Researcher: The target is an SRPBCC family protein from Pseudomonadales, possibly a single domain of it: MIANEQTFTINTSIDKVWNYVEDIPRWAAIFPGHQNCELLSEHDSTWTIKVSAVGVTRTDKVQVHVEEWAGPERVDFVFSVDDLPVEGNGSYLASSRSPLETDVTLKVCIIGSGPMAPMWEAVGTPMLPELVKTFAAKLTAEIEQAAGVENARTADNSFALSMFKGMVKSGFATLAFWLTRLFGLGNKNSSKDKISNKEKESSS

The starting nanobody, numbered sequentially along its chain, is: QVQLVESGGGLVQAEGSLRLSCLVSGDVSDASSLGWYRQAPGKQREFVARISSGGSILYADSVRGRFTISKDNSKKTLYLQMGSLQPEDTAVYYCRLQYRDTYWGQGTQVTVSS

Predicted complex (target, then binder):
Amino acid sequence: MIANEQTFTINTSIDKVWNYVEDIPRWAAIFPGHQNCELLSEHDSTWTIKVSAVGVTRTDKVQVHVEEWAGPERVDFVFSVDDLPVEGNGSYLASSRSPLETDVTLKVCIIGSGPMAPMWEAVGTPMLPELVKTFAAKLTAEIEQAAGVENARTADNSFALSMFKGMVKSGFATLAFWLTRLFGLGNKNSSKDKISNKEKESSS
Amino acid sequence: QVQLVESGGGLVQAEGSLRLSCLVSGDVSDASSLGWYRQAPGKQREFVARISSGGSILYADSVRGRFTISKDNSKKTLYLQMGSLQPEDTAVYYCRLQYRDTYWGQGTQVTVSS
């Protein structure tokens, strides 16, 4: 089991934060490798995540289930990754610090199972804090921009978005590389993954 | 302090149409989500349609393409336009508001005769 918790302030009201947070596809759109989010119900969605690294391309589906909608202050959820022994849970927590300042805490727990669990923890332990921190920064930027908050980070956000994409690609590439090399996952299908990935990119 | 009052239910023949209304009153946040649920006799209450506080719309598979959810903020009213009604749509229809707590209306009966 690996876990991370990040607390940060968004410079707008809790209701404006909630207007963004309640829409699951907006969460999915800023997640690293995002390709698609299909809403199946008020509680269930399927996220399609693409990871490309060193001649290996994987597309993974993540099943997300919201256990409790307690807006504007709390969302509890669980998730599992199709065809991998990886699942987890998380929470969004928010409180109003002032009419124009909202404190947000993101909690994430990832659980690998089976004989590969120690390797999942070894790869994920250094990466999870950076992933959550980067997600929190992107979430803050999107919400403050939507709320009309003026901020020096708006110019830096263009640069930060470029660096964020690079960090995300490197982070998922590292994880996929370790999984492929250590467990043989996807190794035998690398040429098929490249072909499918190329076709999807050209069609959209 | 939040009140939800549904109207527009009734008896209709199969393939017919109805429009449900839900008047929303009280101290209601702009961050509220609004939706419709229904409960047929002997069944659990089930999701029909929702407008999130951010404006996104979700339909249950069983009603997609036949029902349209909308709202009029100036009238504080949520609507459900129901078309191509079938006997399986017979239920009590409830308006729901979600913000901090969940609020339900009293329900309006929709009966679709075969």

Modeller: Every structure and binding outcome here is computed, not measured.

Researcher: Where does the nanobody with D30→T and L58→F stand against the starting design, our reference?

Modeller: Far behind in predicted binding, with no reliable pose. In the reference, CDR1's D30 only grazes target N19, while CDR2's L58 rests against target L39, S41 and E42. A rigid ring may fit that patch poorly.

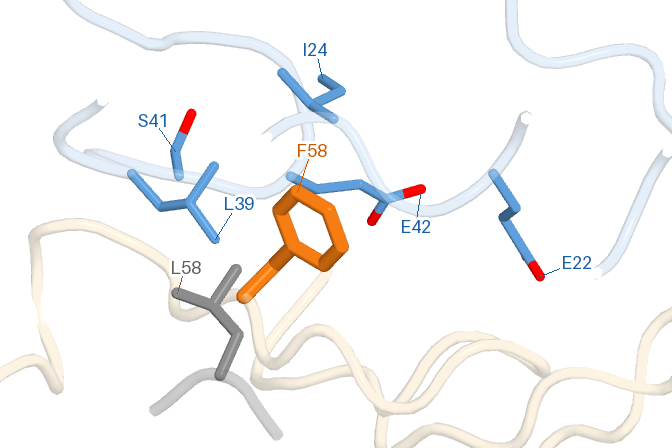
L58→F near target L39, S41 and E42, with the old side chain gray, the new one orange and target residues blue. These views use one predicted model apiece and draw its polar contacts as dashes; a bond that most other predictions lack is treated as absent in the text.

Researcher: Tell me whether I57→T with L58→F affects binding.

Modeller: It seems to: predicted binding weakens sharply, and the placement is uncertain. I57 has no lasting target contact, so suspicion falls on the phenylalanine.

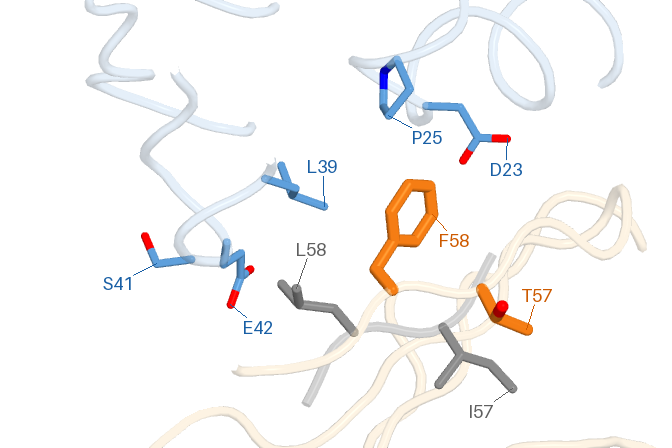
I57→T and L58→F near target D23, L39 and E42.

Researcher: If built, would S29→T with S52→I beat the reference?

Modeller: Probably not; it is predicted to fall far short, without a dependable pose. CDR1's S29 hydrogen-bonds to target D15, and CDR2's S52 to target D23. Both replacements branch next to the backbone, which may crowd these sites.

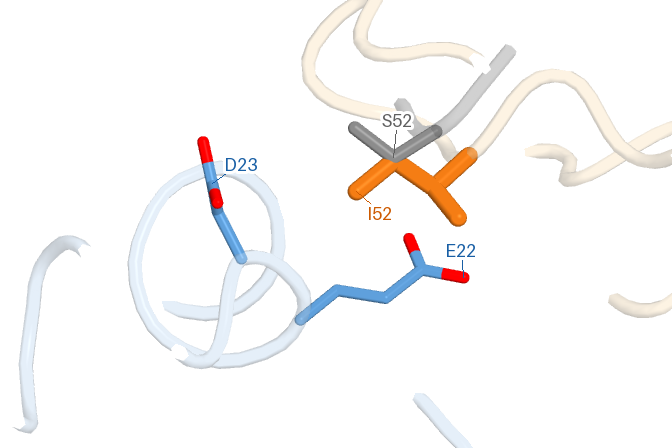
S52→I beside target E22 and D23.

Researcher: Would S29→D with R96→E disrupt binding?

Modeller: Yes, severely, in the prediction, and no convincing complex forms. One new acid would face target D15; the other replaces CDR3's salt bridge to target E42. Repulsion is plausible at both.

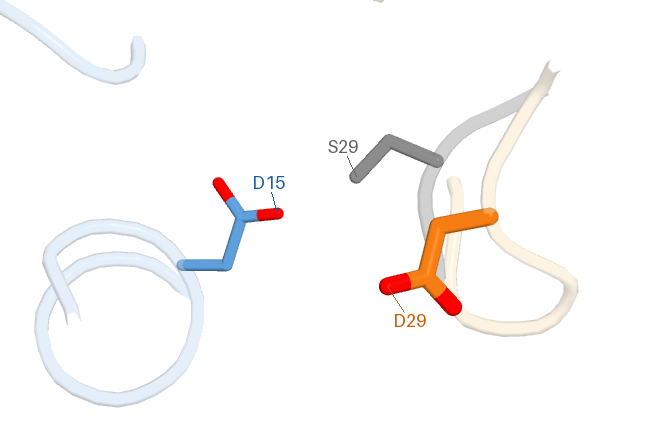
S29→D beside target D15, overlaid on the reference pose.

Researcher: What happens to binding with S53→P and Y99→L?

Modeller: It likely drops steeply, leaving no trustworthy pose. S53 hydrogen-bonds to N19 and E22 on the target's helix, reaching E22 through its backbone too. Proline has neither a hydroxyl nor a backbone NH. In CDR3, Y99 lies against target D15 and P72 and hydrogen-bonds to D15, a bond leucine cannot make.

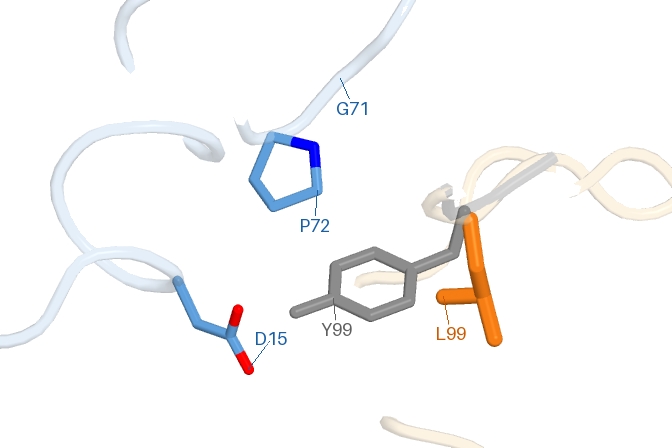
Y99→L near target D15, G71 and P72, overlaid on the reference pose.

Researcher: Where does S52→T with S56→T stand?

Modeller: Far behind in the prediction, with no settled placement. Both serines hydrogen-bond to target D23. Threonine keeps the hydroxyl, so the added methyl groups may be the trouble.

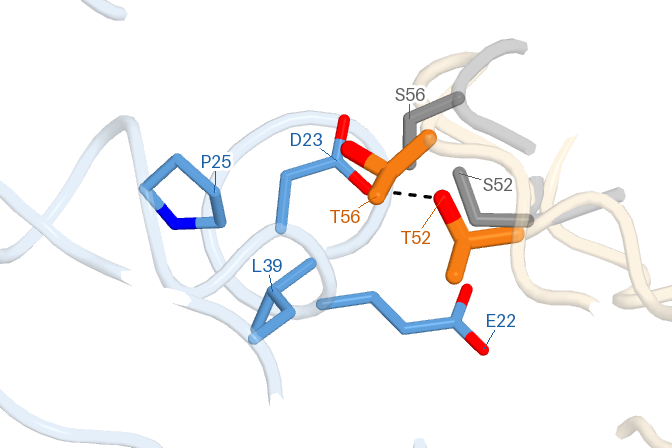
S52→T and S56→T near target E22 and D23.

Researcher: Does R96→I with R100→L affect binding?

Modeller: It seems to: modelled binding weakens greatly, and the pose is unreliable. The salt bridges from R96 to target E42 and from R100 to target E73 become impossible. R100 also touches target P72 and bonds backbone to backbone with G71. Losing positive charge probably suits this acidic surface badly.

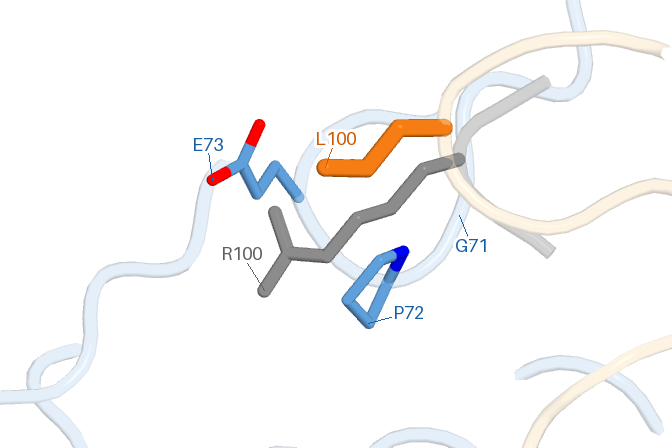
R100→L near target G71, P72 and E73.

Researcher: Would R96→H with Y99→F beat the reference?

Modeller: Probably not; the prediction puts it far below, with no credible pose. Histidine is short and mostly neutral, a poor substitute opposite target E42. Phenylalanine keeps the ring but lacks the hydroxyl for target D15. Either could be responsible.

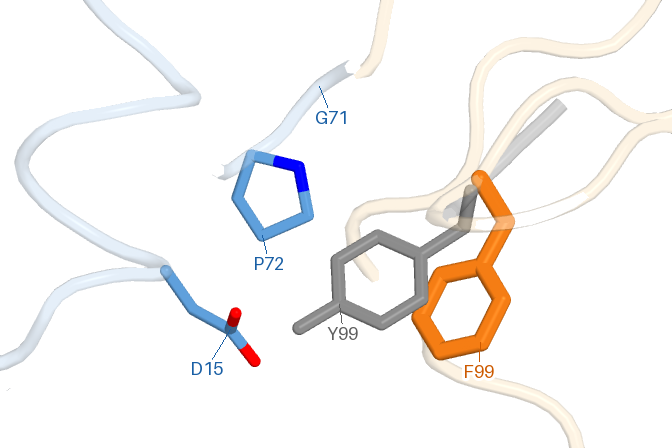
Y99→F near target D15 and P72, overlaid on the reference pose.

Researcher: Would L58→F with Q98→H disrupt binding?

Modeller: Yes, badly, by the prediction, which cannot place it firmly. CDR3's Q98 only brushes target W69. Phenylalanine at 58 has now fared poorly with three different partners, which implicates it without isolating it.

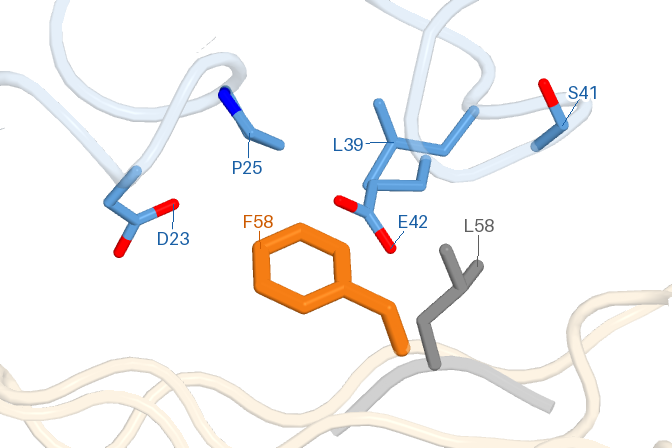
L58→F near target L39, S41 and E42.

Researcher: What happens with S29→F and T102→S?

Modeller: Binding likely falls a long way, with no clear pose. CDR3's T102 makes no regular target contact, so the likelier cause is a bulky ring replacing the hydroxyl that bonds to target D15.

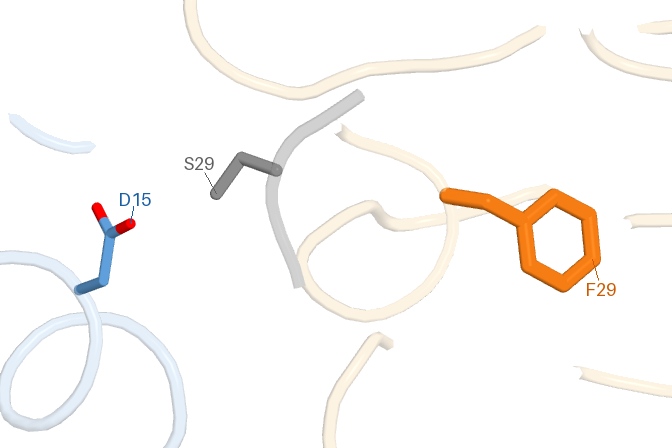
S29→F beside target D15, overlaid on the reference pose.

Researcher: Where does S56→N with R96→D stand?

Modeller: Plainly behind in predicted binding. N56 keeps the hydrogen bond to target D23 and also nestles against it. D96 makes no lasting contact, but the binder's R50 picks up a salt bridge to target E42, and R100 presses against target E73. That substitution may soften the loss of R96.

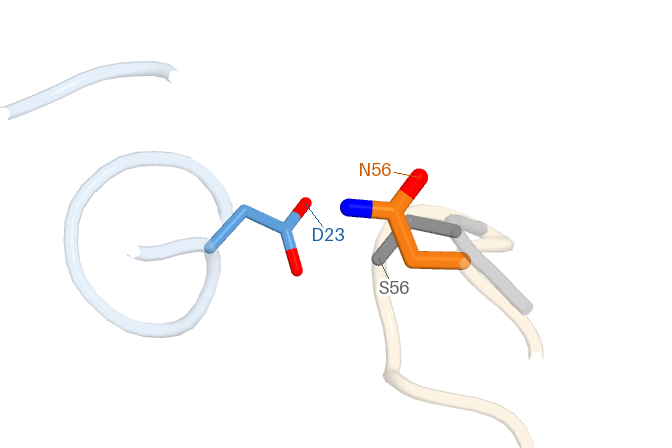
S56→N beside target D23.

Researcher: Does S53→L with Y99→R affect binding?

Modeller: It seems to: predicted binding weakens drastically, with no dependable placement. Leucine cannot replace serine's side-chain bonding to the target's helix. Arginine might pair with target D15, but it gives up the ring lying against target P72.

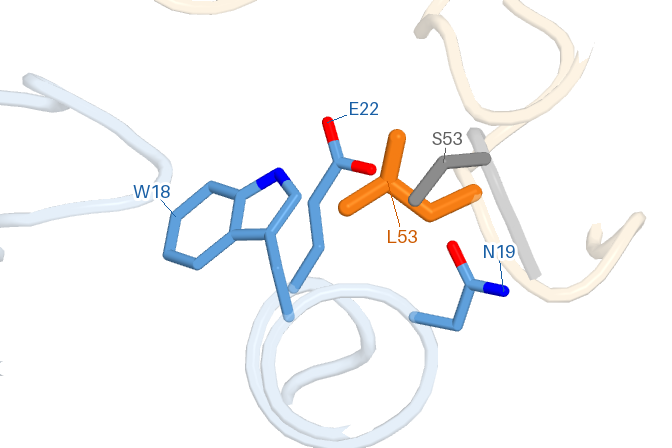
S53→L near target W18, N19 and E22, overlaid on the reference pose.

Researcher: Would S29→E with G54→V beat the reference?

Modeller: Probably not; it is predicted to trail badly, and its pose is doubtful. Glutamate would put an acid opposite target D15. CDR2's G54 skims target N19, E22, D23 and R26, where valine may lack room.

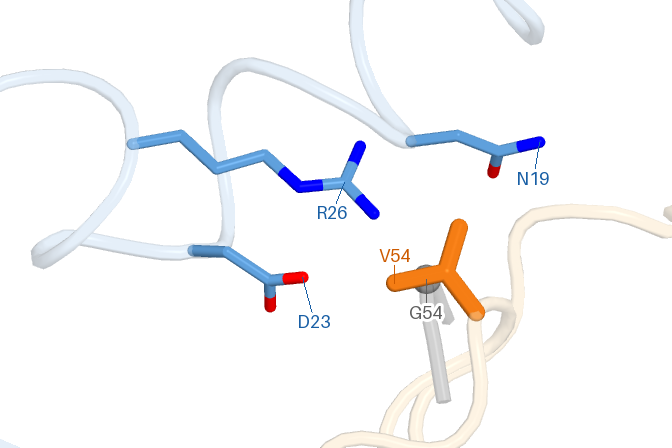
G54→V near target N19, D23 and R26, overlaid on the reference pose.

Researcher: Would D30→E with A31→G disrupt binding?

Modeller: No, it plainly enhances predicted binding and becomes the reference. Where D30 only grazed target N19, the longer E30 forms a salt bridge with target K16 and leans on D15, despite their like charges. A31 rested against target D15; G31 only brushes D15, W18 and N19. R100 also settles against target E73. The new bridge may explain the gain, though the changes come together.

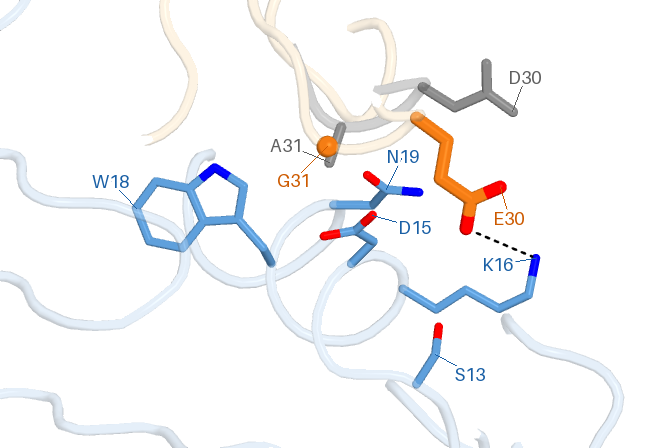
D30→E and A31→G near target D15, K16 and N19.

Researcher: What happens when S52→L and S56→E are added?

Modeller: Predicted binding plainly goes up, making this the reference. Both hydrogen bonds to target D23 go. L52 lies against target E22 and D23, and E56 against D23, with like charges close. Elsewhere, R50 gains a salt bridge to target E22, G31 a backbone hydrogen bond to target D15, and framework Y37 closer contact with target E42. L58 withdraws from target S41 and E42, and S53 sits less snugly on target N19.

The gains may outweigh these costs, though the contacts don't explain why an acid suits position 56. Leucine branches further out than isoleucine or threonine, perhaps fitting position 52 better.

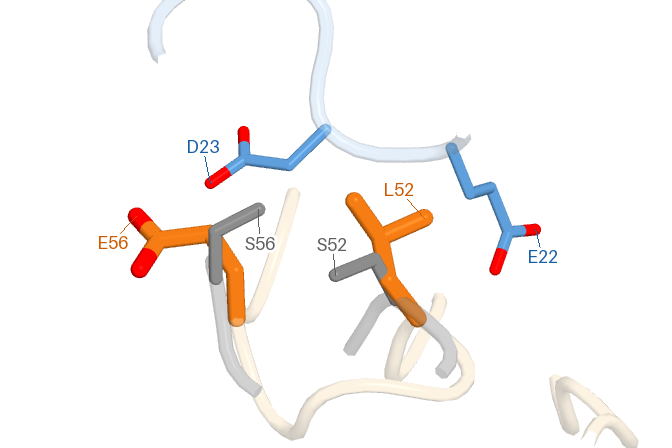
S52→L and S56→E beside target E22 and D23.

Researcher: Where does S29→A with S33→G stand against this reference?

Modeller: Far behind in the prediction, with no reliable pose. These CDR1 serines hydrogen-bond to target D15 and E22 respectively. Both replacements are smaller, so lost hydroxyls are a likelier cause than crowding.

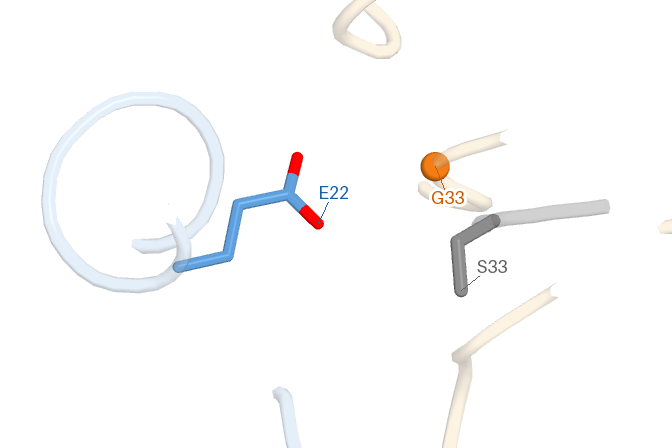
S33→G beside target E22.

Researcher: Does E30→L with S33→F affect binding?

Modeller: It seems to: predicted binding weakens greatly, and the nanobody shifts. L30 loses the salt bridge to target K16 and finds no lasting contact. F33 lies against target E22 and W69 instead of hydrogen-bonding to E22. G31 loses its bond to target D15, L52 slides from target E22 to P25 and L39, and S53 bonds to target N19's backbone instead. The new nonpolar contacts apparently cannot repay the polar losses.

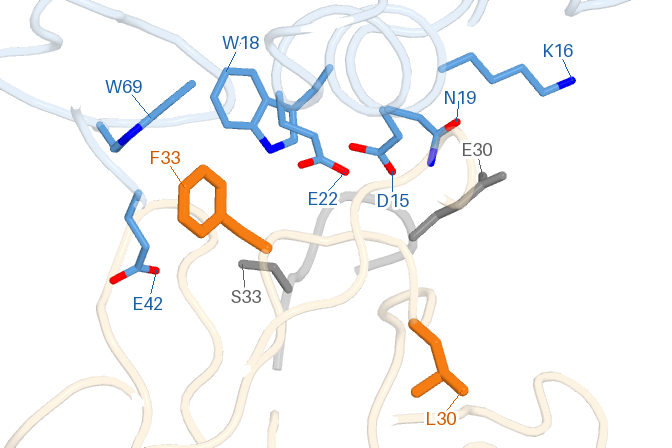
E30→L and S33→F near target D15, K16, E22 and W69.

Researcher: Would Y99→A with R100→D beat the reference?

Modeller: Probably not; it is predicted to fall far short, with no convincing placement. Alanine removes the ring and hydroxyl that meet target D15 and P72, while aspartate would turn attraction to target E73 into repulsion.

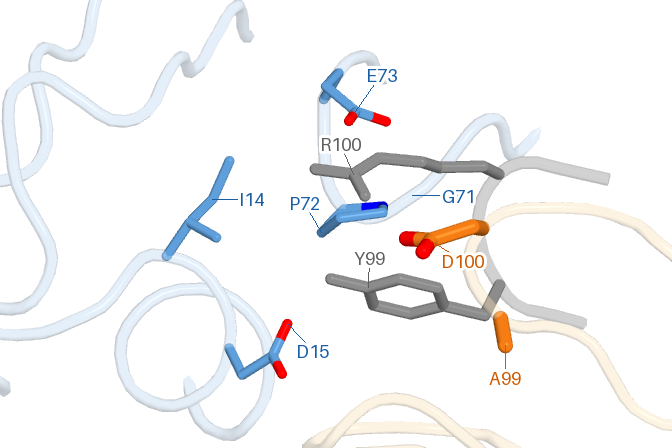
Y99→A and R100→D near target D15, P72 and E73, overlaid on the reference pose.

Researcher: Which design is best overall?

Modeller: The one carrying D30→E, A31→G, S52→L and S56→E. Its predicted binding is far better than the start's, and its modelled interface is confident: QVQLVESGGGLVQAEGSLRLSCLVSGDVSEGSSLGWYRQAPGKQREFVARILSGGEILYADSVRGRFTISKDNSKKTLYLQMGSLQPEDTAVYYCRLQYRDTYWGQGTQVTVSS

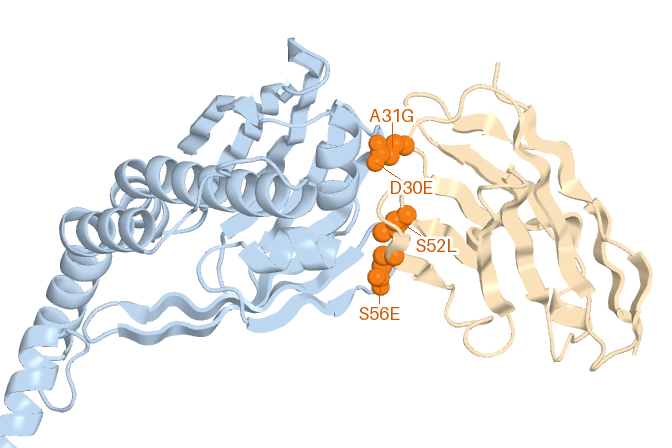
The final complex, target pale blue and binder pale orange, with changed side chains as orange spheres.

Researcher: What does this target want from a binder?

Modeller: The predictions favor hydrogen-bond donors and positive charges facing its acidic surface, although paired changes leave each position's share uncertain. Along the target's helix, they favor small hydroxyls: binder S29 for D15, S33 for E22, and S53 for N19 and E22. Binder E30 reaches target K16, and G31 offers its backbone to target D15.

In CDR2, they favor R50 bridging target E22 and E42, with L52 and E56 against target D23. Framework Y37 and F47 also meet target E42. In CDR3, they favor Y99's ring and hydroxyl at target D15 and P72, and R100 at target G71, P72 and E73, with Q98 bonding to G71's backbone. R96 is not among the final contacts, but every variant replacing it ranks lower.

The predictions argue against replacing S29, S33, S53, Y99 or R100, against phenylalanine at 58, and against branching next to the backbone at 52, 54 or 56.